Fitting a minibinder to a DUF4178 domain

Greasy side chains gain from being buried, while charged ones pay to leave water unless they find a partner. This site, on a DUF4178 domain-containing protein from Gammaproteobacteria, mixed both kinds: hydrophobic helix surface bordered by charges, beside an exposed strand edge. A 64-residue minibinder faced it with three strands.

Target sequence: MFGFNKKKDTTTRSLTKPVELKVGDIVVLNERQSLPKILRSQELEVTGIGTHQYSDGIEKEVTFRSIDNKTYYMSIDDNDGDPLLCFSIKIERADVEALFDLEQFAGLFDDSSYTQLDVQFIPDWIKDWIGGNQYQQTCSDGEGYYFKDDLIAKGITPSSAEDDSSEAFRFQECESNDDYGLLVEVWSSGETDVFLSVSTPLDVVAEMWPHGKN

Starting binder: RRRRFRVLAVLRRRRDPDGNPFYHLTLLIDDDDGWYILVFDFPAEDVASGRRAVERFIEDLASS

Backbone model:
Amino acid sequence: MFGFNKKKDTTTRSLTKPVELKVGDIVVLNERQSLPKILRSQELEVTGIGTHQYSDGIEKEVTFRSIDNKTYYMSIDDNDGDPLLCFSIKIERADVEALFDLEQFAGLFDDSSYTQLDVQFIPDWIKDWIGGNQYQQTCSDGEGYYFKDDLIAKGITPSSAEDDSSEAFRFQECESNDDYGLLVEVWSSGETDVFLSVSTPLDVVAEMWPHGKN
Amino acid sequence: RRRRFRVLAVLRRRRDPDGNPFYHLTLLIDDDDGWYILVFDFPAEDVASGRRAVERFIEDLASS
């Protein structure tokens, strides 16, 4: 007599690269000095996966929640043959006003030249996310599209920015030192998000745990 | 409901490649729910129309 039982299902899938992360997965970061102090030895739960489309390709965005309920973002820069993880936090208008002179900041939106921002005052909660005393603009009026879906995992390459499943945005980018970034995203409504970022080697990831639920 | 917001306007007077003057206006709008950045370019001879368009946007934002 045959039971229809297969081997007992283990819900654990293979998870060996950050690009394979899915909602519900857990990432444990190590003590690397390249990380902001708040991220060292952190346990992060994946709460969202999205895809950015730029003129030169697509890029996965991972949204994390820490055990103390803070939100972090991560992207994977895979284009130069030496992959990096880019961790980001979203900052508020008050933080931008503290960091930069707002008239100088508004210069990011002047398409006649690239702007340099002088760092004025660093709020304590973001001090490990600031590189040096100056941010140099590296991209002016960039064009991007955001998908609330893991297009990379689905093997989808969007053919048109006019896809109704995307949200259009414009962006400005700045860098401080080699590893610190500032990103300003402006959506079609004018709504604005500002991010500080730190780029790190892949080896800051100590462990990854699939939850087996999808 | 009542929305409170502040506006910073940075106005720059520029010339296009043909030498015609225009205004480049960047608005940074501080709103209870977040903030907005808007950019307007308009010919210098049409500044009144540009001003009215900005004022209408601000009025629409305040009433939403």

All structures and binding outcomes here were computed, and none came from an experiment. Mutations always refer to the binder. Each design was built on and compared with the working design, the best so far.

1. L8S+R14K+L28Q+Y36E changed the leucines against target L102, an arginine paired with target D110, and a tyrosine over target G190 and E191. The complex was predicted to be far looser, and the starting binder stayed. No reliable pose emerged, but making three hydrophobic side chains polar probably removed too much buried surface.

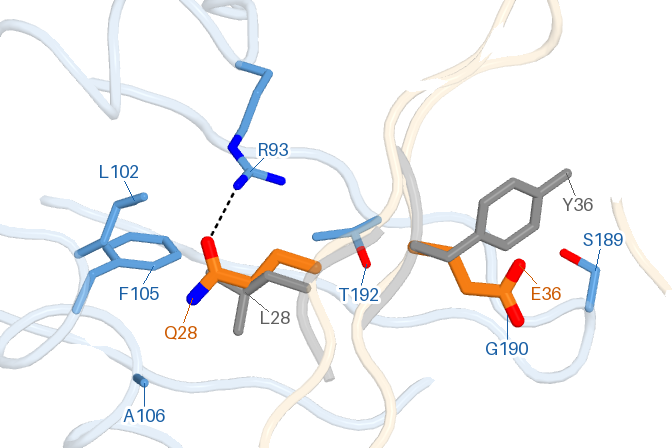
L28Q and Y36E near target L102, A106 and G190, with old side chains gray, new ones orange and target residues blue. Each close-up shows one of several predicted models, with close polar atoms joined by dashes; the text goes by what most predictions agree on, which may be fewer bonds.

2. L8D+T26V+L28F altered three residues lying on the target helix at L102, A106 and F109. The computed call was that binding went up, and this became the working design. D8 formed a salt bridge with target R93, though near the like-charged E97. V26 kept the threonine's contacts, and F28 additionally reached target F105. Charge pairing and fuller packing may both have helped.

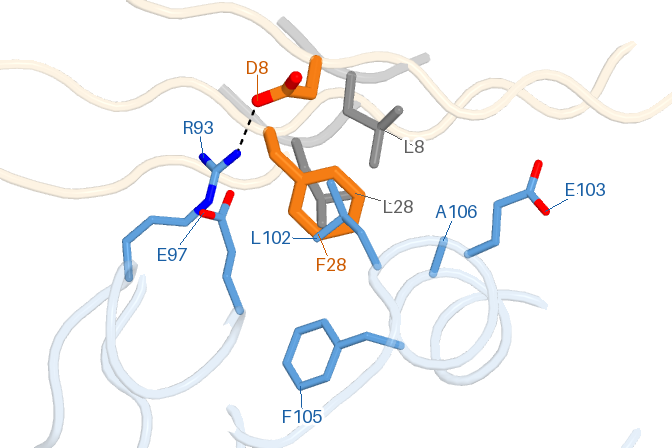
L28F and L8D with target R93, E97, L102 and F105.

3. L27I+D30T+W35F changed a leucine without target contacts, an aspartate against target R93, and a tryptophan spanning target R93, V96, F105, T192 and V194. Once they were introduced, the modelled interaction persisted about unaltered, and they were dropped. T30 hydrogen-bonded to R93. F35 lost V96 and F105 but kept its backbone bond with T192, suggesting the larger ring was dispensable.

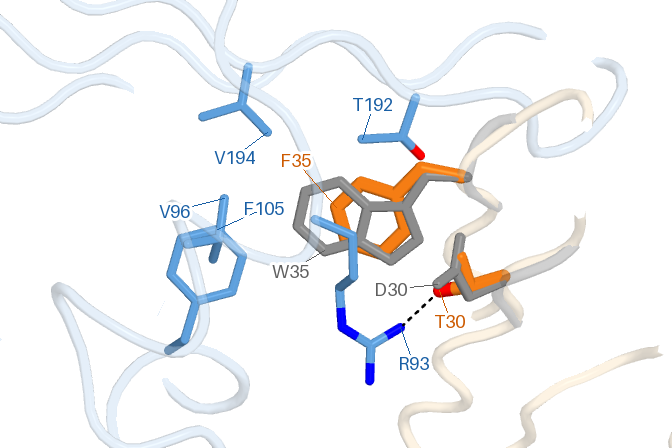
W35F and D30T with target R93, V96, F105 and T192.

4. V10T+F28L+I29V replaced a valine on target E103 and A106, the ring on target L102, F105 and A106, and an isoleucine grazing target R93. In the predictions, the set appeared to compromise binding and was discarded. T10 retained only A106, L28 touched only R93, and binder D8 left L102. Thinner coverage of the helix was the likely cost.

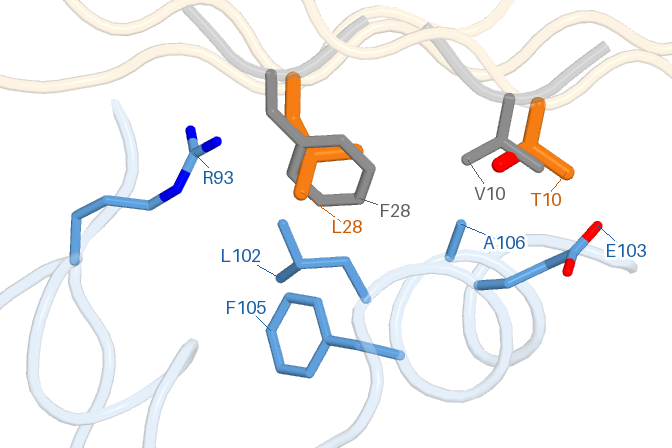
F28L and V10T with target L102, E103, F105 and A106.

5. R6Q+V10A+R12K+F57W changed an arginine paired with target E97, the same valine, an arginine bonded to target E103's backbone, and a ring skimming target S189. Predicted affinity was roughly preserved, so the working design stood. Q6, A10 and K12 made little or no contact, while W57 settled against S189. Either the lost contacts mattered little or that gain offset them.

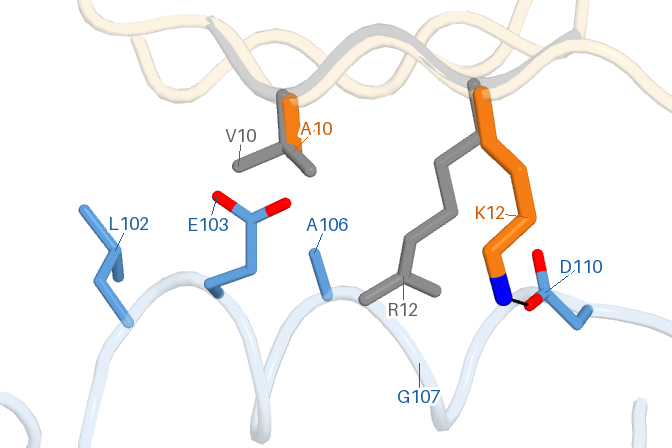
V10A and R12K with target E103, A106 and D110.

6. R6T+W35F+R51L revisited the arginine by target E97 and the tryptophan over target T192, and changed a helix arginine with no target partner. The complex was likely no different in predicted strength, and nothing was kept. T6 and L51 made no lasting contact, and F35 again gave up target V96 and F105 at no evident cost.

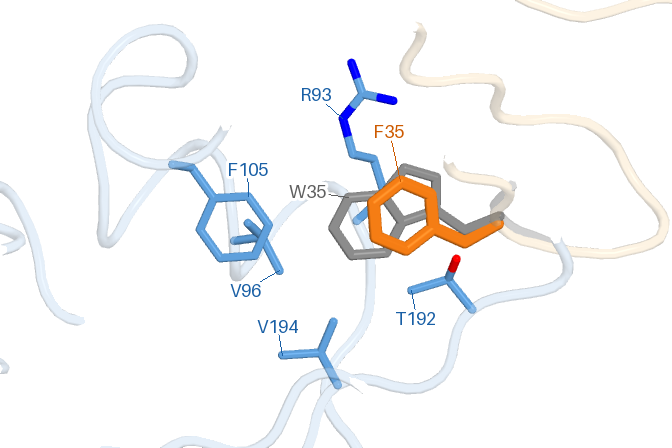
W35F with target R93, V96, F105, T192 and V194.

7. L38F enlarged a leucine that only brushed target S189 and G190. The prediction was that binding went up, and F38 joined the working design. The ring now rested against both residues. Glycine leaves its backbone exposed, and a flat aromatic face probably covered it better than a branched leucine. As a lone mutation, this one could take the credit.

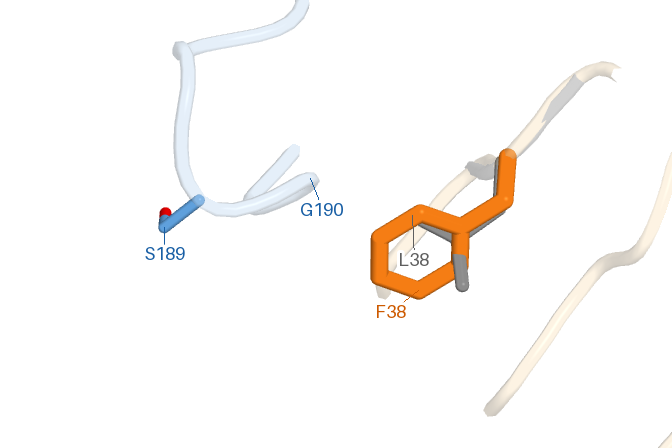
L38F with target S189 and G190.

8. R14Y+Y36W+I37M+V39L replaced the arginine bonded to target D110 and S112, the tyrosine over target G190 and E191, and two branched residues on target F109. With these introduced, the modelled interaction weakened, and they were left behind. Y14 lost both polar links, and M37 traded packing against target T192 for V186. W36 and L39 kept their predecessors' partners. The missing salt bridge was one plausible cause.

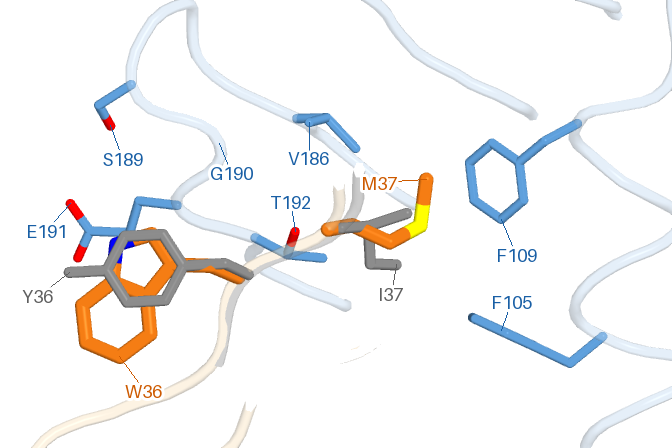
I37M and Y36W with target F109, V186, G190, E191 and T192.

9. H24N+W35F+I58V changed a histidine bonded to target F109's backbone, the tryptophan over target T192, and a helix isoleucine without target contacts. The set appeared neutral for predicted binding and was not adopted. N24 kept the hydrogen bond and also leaned on target D110, so an amide seemed able to do the histidine's job. F35 behaved as before.

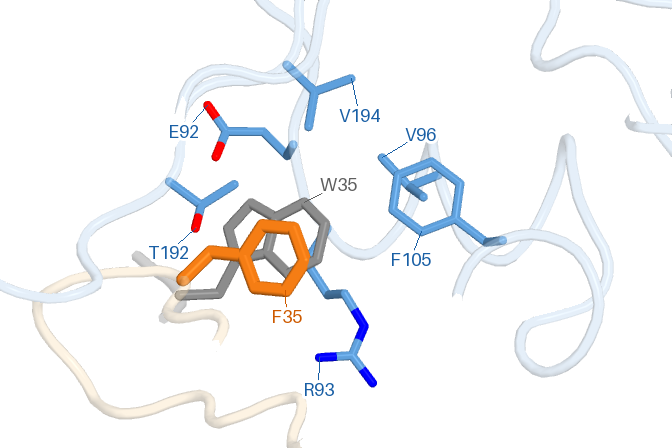
W35F with target R93, F105, T192 and V194.

10. D8E+F28W enlarged the aspartate paired with target R93 and the ring against target R93, L102, F105 and A106. Predicted affinity fell steeply, and the working design stayed. E8 lost the salt bridge. W28 touched the same residues as the phenylalanine, but binder W35 lost target F105. Crowding may have disturbed this corner, though neither mutation was tested alone.

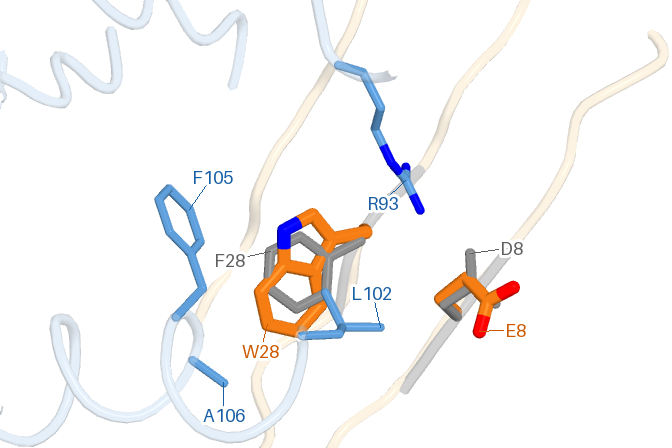
F28W and D8E with target R93, L102, F105 and A106.

11. F22Y+H24N+W35F+R51L changed two residues lacking target partners, F22 and R51, plus the histidine at target F109 and the tryptophan at target T192. The complex was predicted to be tighter, and all four were carried forward. Y22's hydroxyl could now hydrogen-bond to target D110 and S112, and binder R14 bonded to target S113. The other three mutations had appeared in neutral designs, making the tyrosine a plausible but unproven contributor.

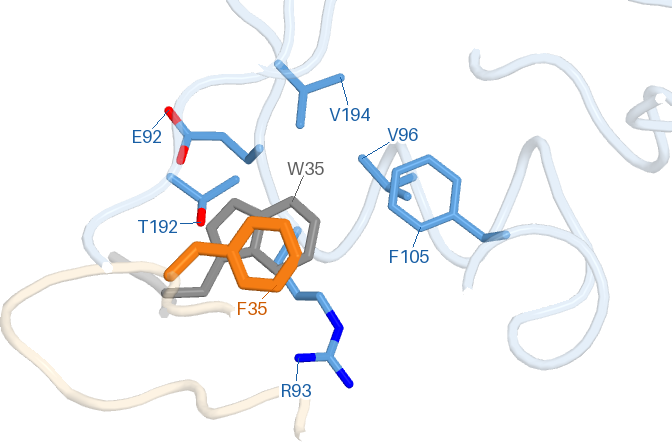
W35F with target E92, R93, T192 and V194.

12. R12Y replaced an arginine lightly touching target E103, A106 and G107. The computed call was that binding went down, so R12 stayed. Y12 bonded to E103's backbone and lay against A106, but binder R14, Y22 and N24 lost hydrogen bonds to target S113, S112 and F109, respectively. The local gain apparently came at the neighbours' expense.

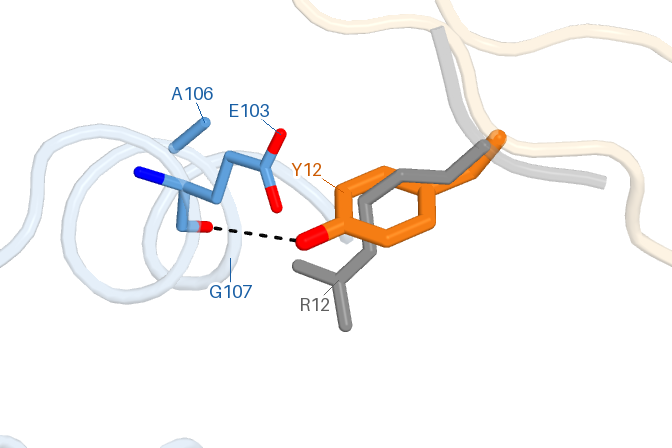
R12Y with target E103, A106 and G107.

13. R6T removed an arginine that paired with target E97 but also sat near the positive target R93. The modelled interaction persisted essentially unaltered, and R6 remained. T6 made no lasting contact. Attraction and repulsion may have nearly cancelled for the arginine, consistent with the neutral designs 5 and 6.

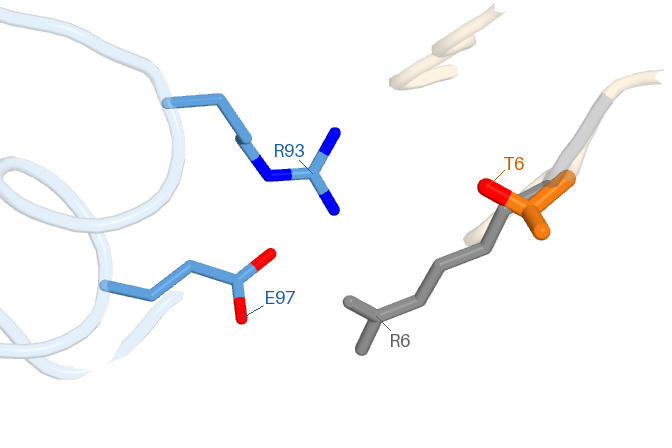
R6T with target R93 and E97.

14. Y22F+F28Y+I29M removed the hydroxyl bonded to target D110 and S112, added one to the ring on the target helix, and replaced the isoleucine grazing target R93. Together they appeared neutral in the predictions and were set aside. F22 lost contact, while Y28 kept its packing and bonded to the backbone of target L102 and A106. The changes may have balanced, or Y22's bonds were worth less than they looked.

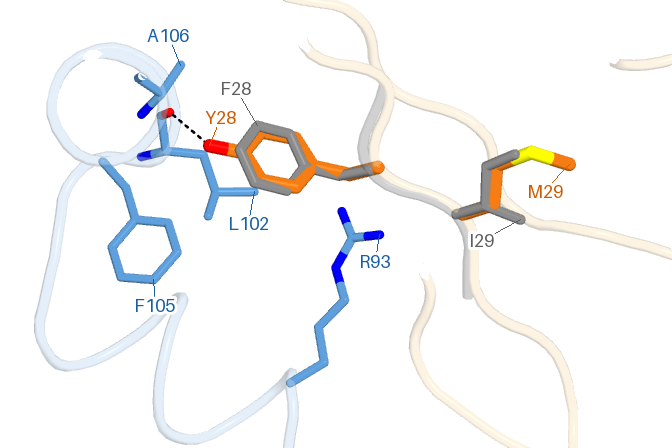
F28Y and I29M with target R93, L102, F105 and A106.

15. D30T+G34R changed the aspartate against target R93 and a glycine without target contacts. Predicted affinity climbed, and both entered the working design. T30 hydrogen-bonded to R93, as did binder F28's backbone, while R34 just reached target E191. Better bonding around R93 and added positive charge near this acidic target could both have helped, although D30T had brought no gain as part of design 3.

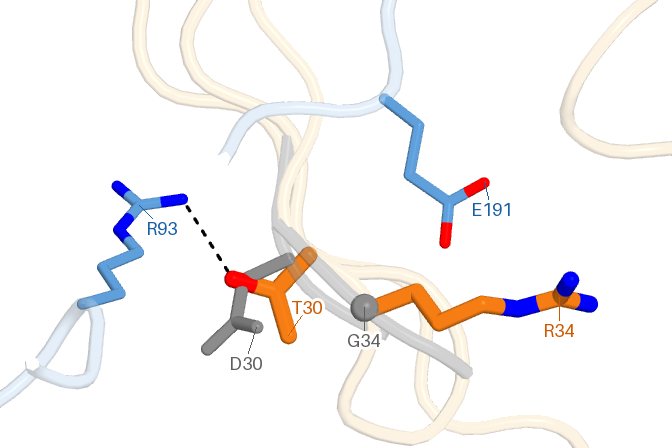
D30T and G34R with target R93 and E191.

16. Y22L+I29Q+R34K+F38L replaced the tyrosine bonded to target D110 and S112, residues grazing target R93 and E191, and the ring on target S189 and G190. The complex was predicted to be looser, and the mutations were dropped. L22 lost contact, L38 only skimmed its partners, and Q29 and K34 remained marginal. Undoing design 7's gain probably explained part of the decline.

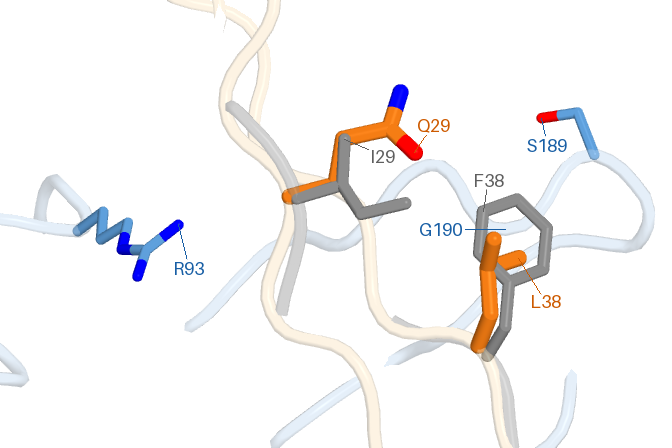
F38L and I29Q with target R93, S189 and G190.

17. R14P+I29S+F35L+V39I changed the arginine bonded to target D110 and S113, the isoleucine by target R93, the ring on target R93 and T192, and a valine on target F109. The prediction was that binding went down, so none was kept. L35 and I39 retained their partners, but P14 lost both polar links. Binder Y22, F28 and F38 also shed contacts. New salt bridges from binder R12 and R34 evidently did not compensate.

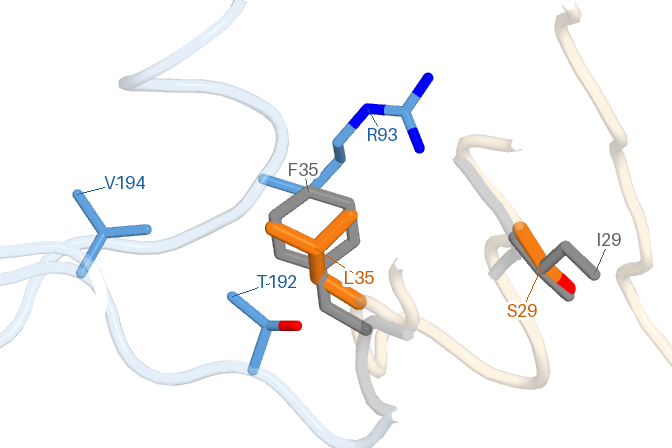
F35L and I29S with target R93, T192 and V194.

Design 15 was the best overall, with a confidently modelled interface and far better predicted binding than the start. It carried L8D+F22Y+H24N+T26V+L28F+D30T+G34R+W35F+L38F+R51L.

Final binder: RRRRFRVDAVLRRRRDPDGNPYYNLVLFITDDDRFYIFVFDFPAEDVASGLRAVERFIEDLASS

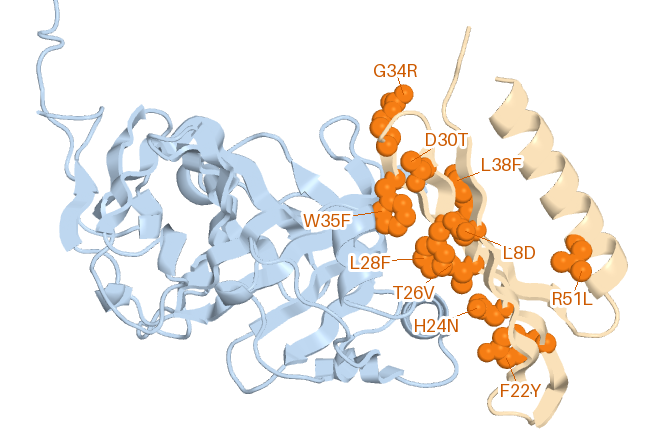
The final complex, with the target pale blue, the binder pale orange and side chains that differ from the start as orange spheres.

The predictions favored a hydrophobic centre on the target helix, with binder V26, I37 and V39 against target F109 and a single aromatic ring at binder 28 over target L102, F105 and A106. Designs with leucine, glutamine or tryptophan there fared worse, though always alongside other mutations. At the strand edge, binder F35 and I37 made backbone bonds to target T192 and G190, and phenylalanine at binder 38 gave the clearest single gain.

Around the rim, the predictions favored short polar partners for target R93, namely binder D8 and T30, and a hydrogen-bonding cluster of binder R14, Y22 and N24 at target F109 to S113. Binder R6 and the full bulk of W35 seemed optional. They argued against making the centre polar, placing tyrosine at binder 12, and probably replacing R14, since every design that did so declined.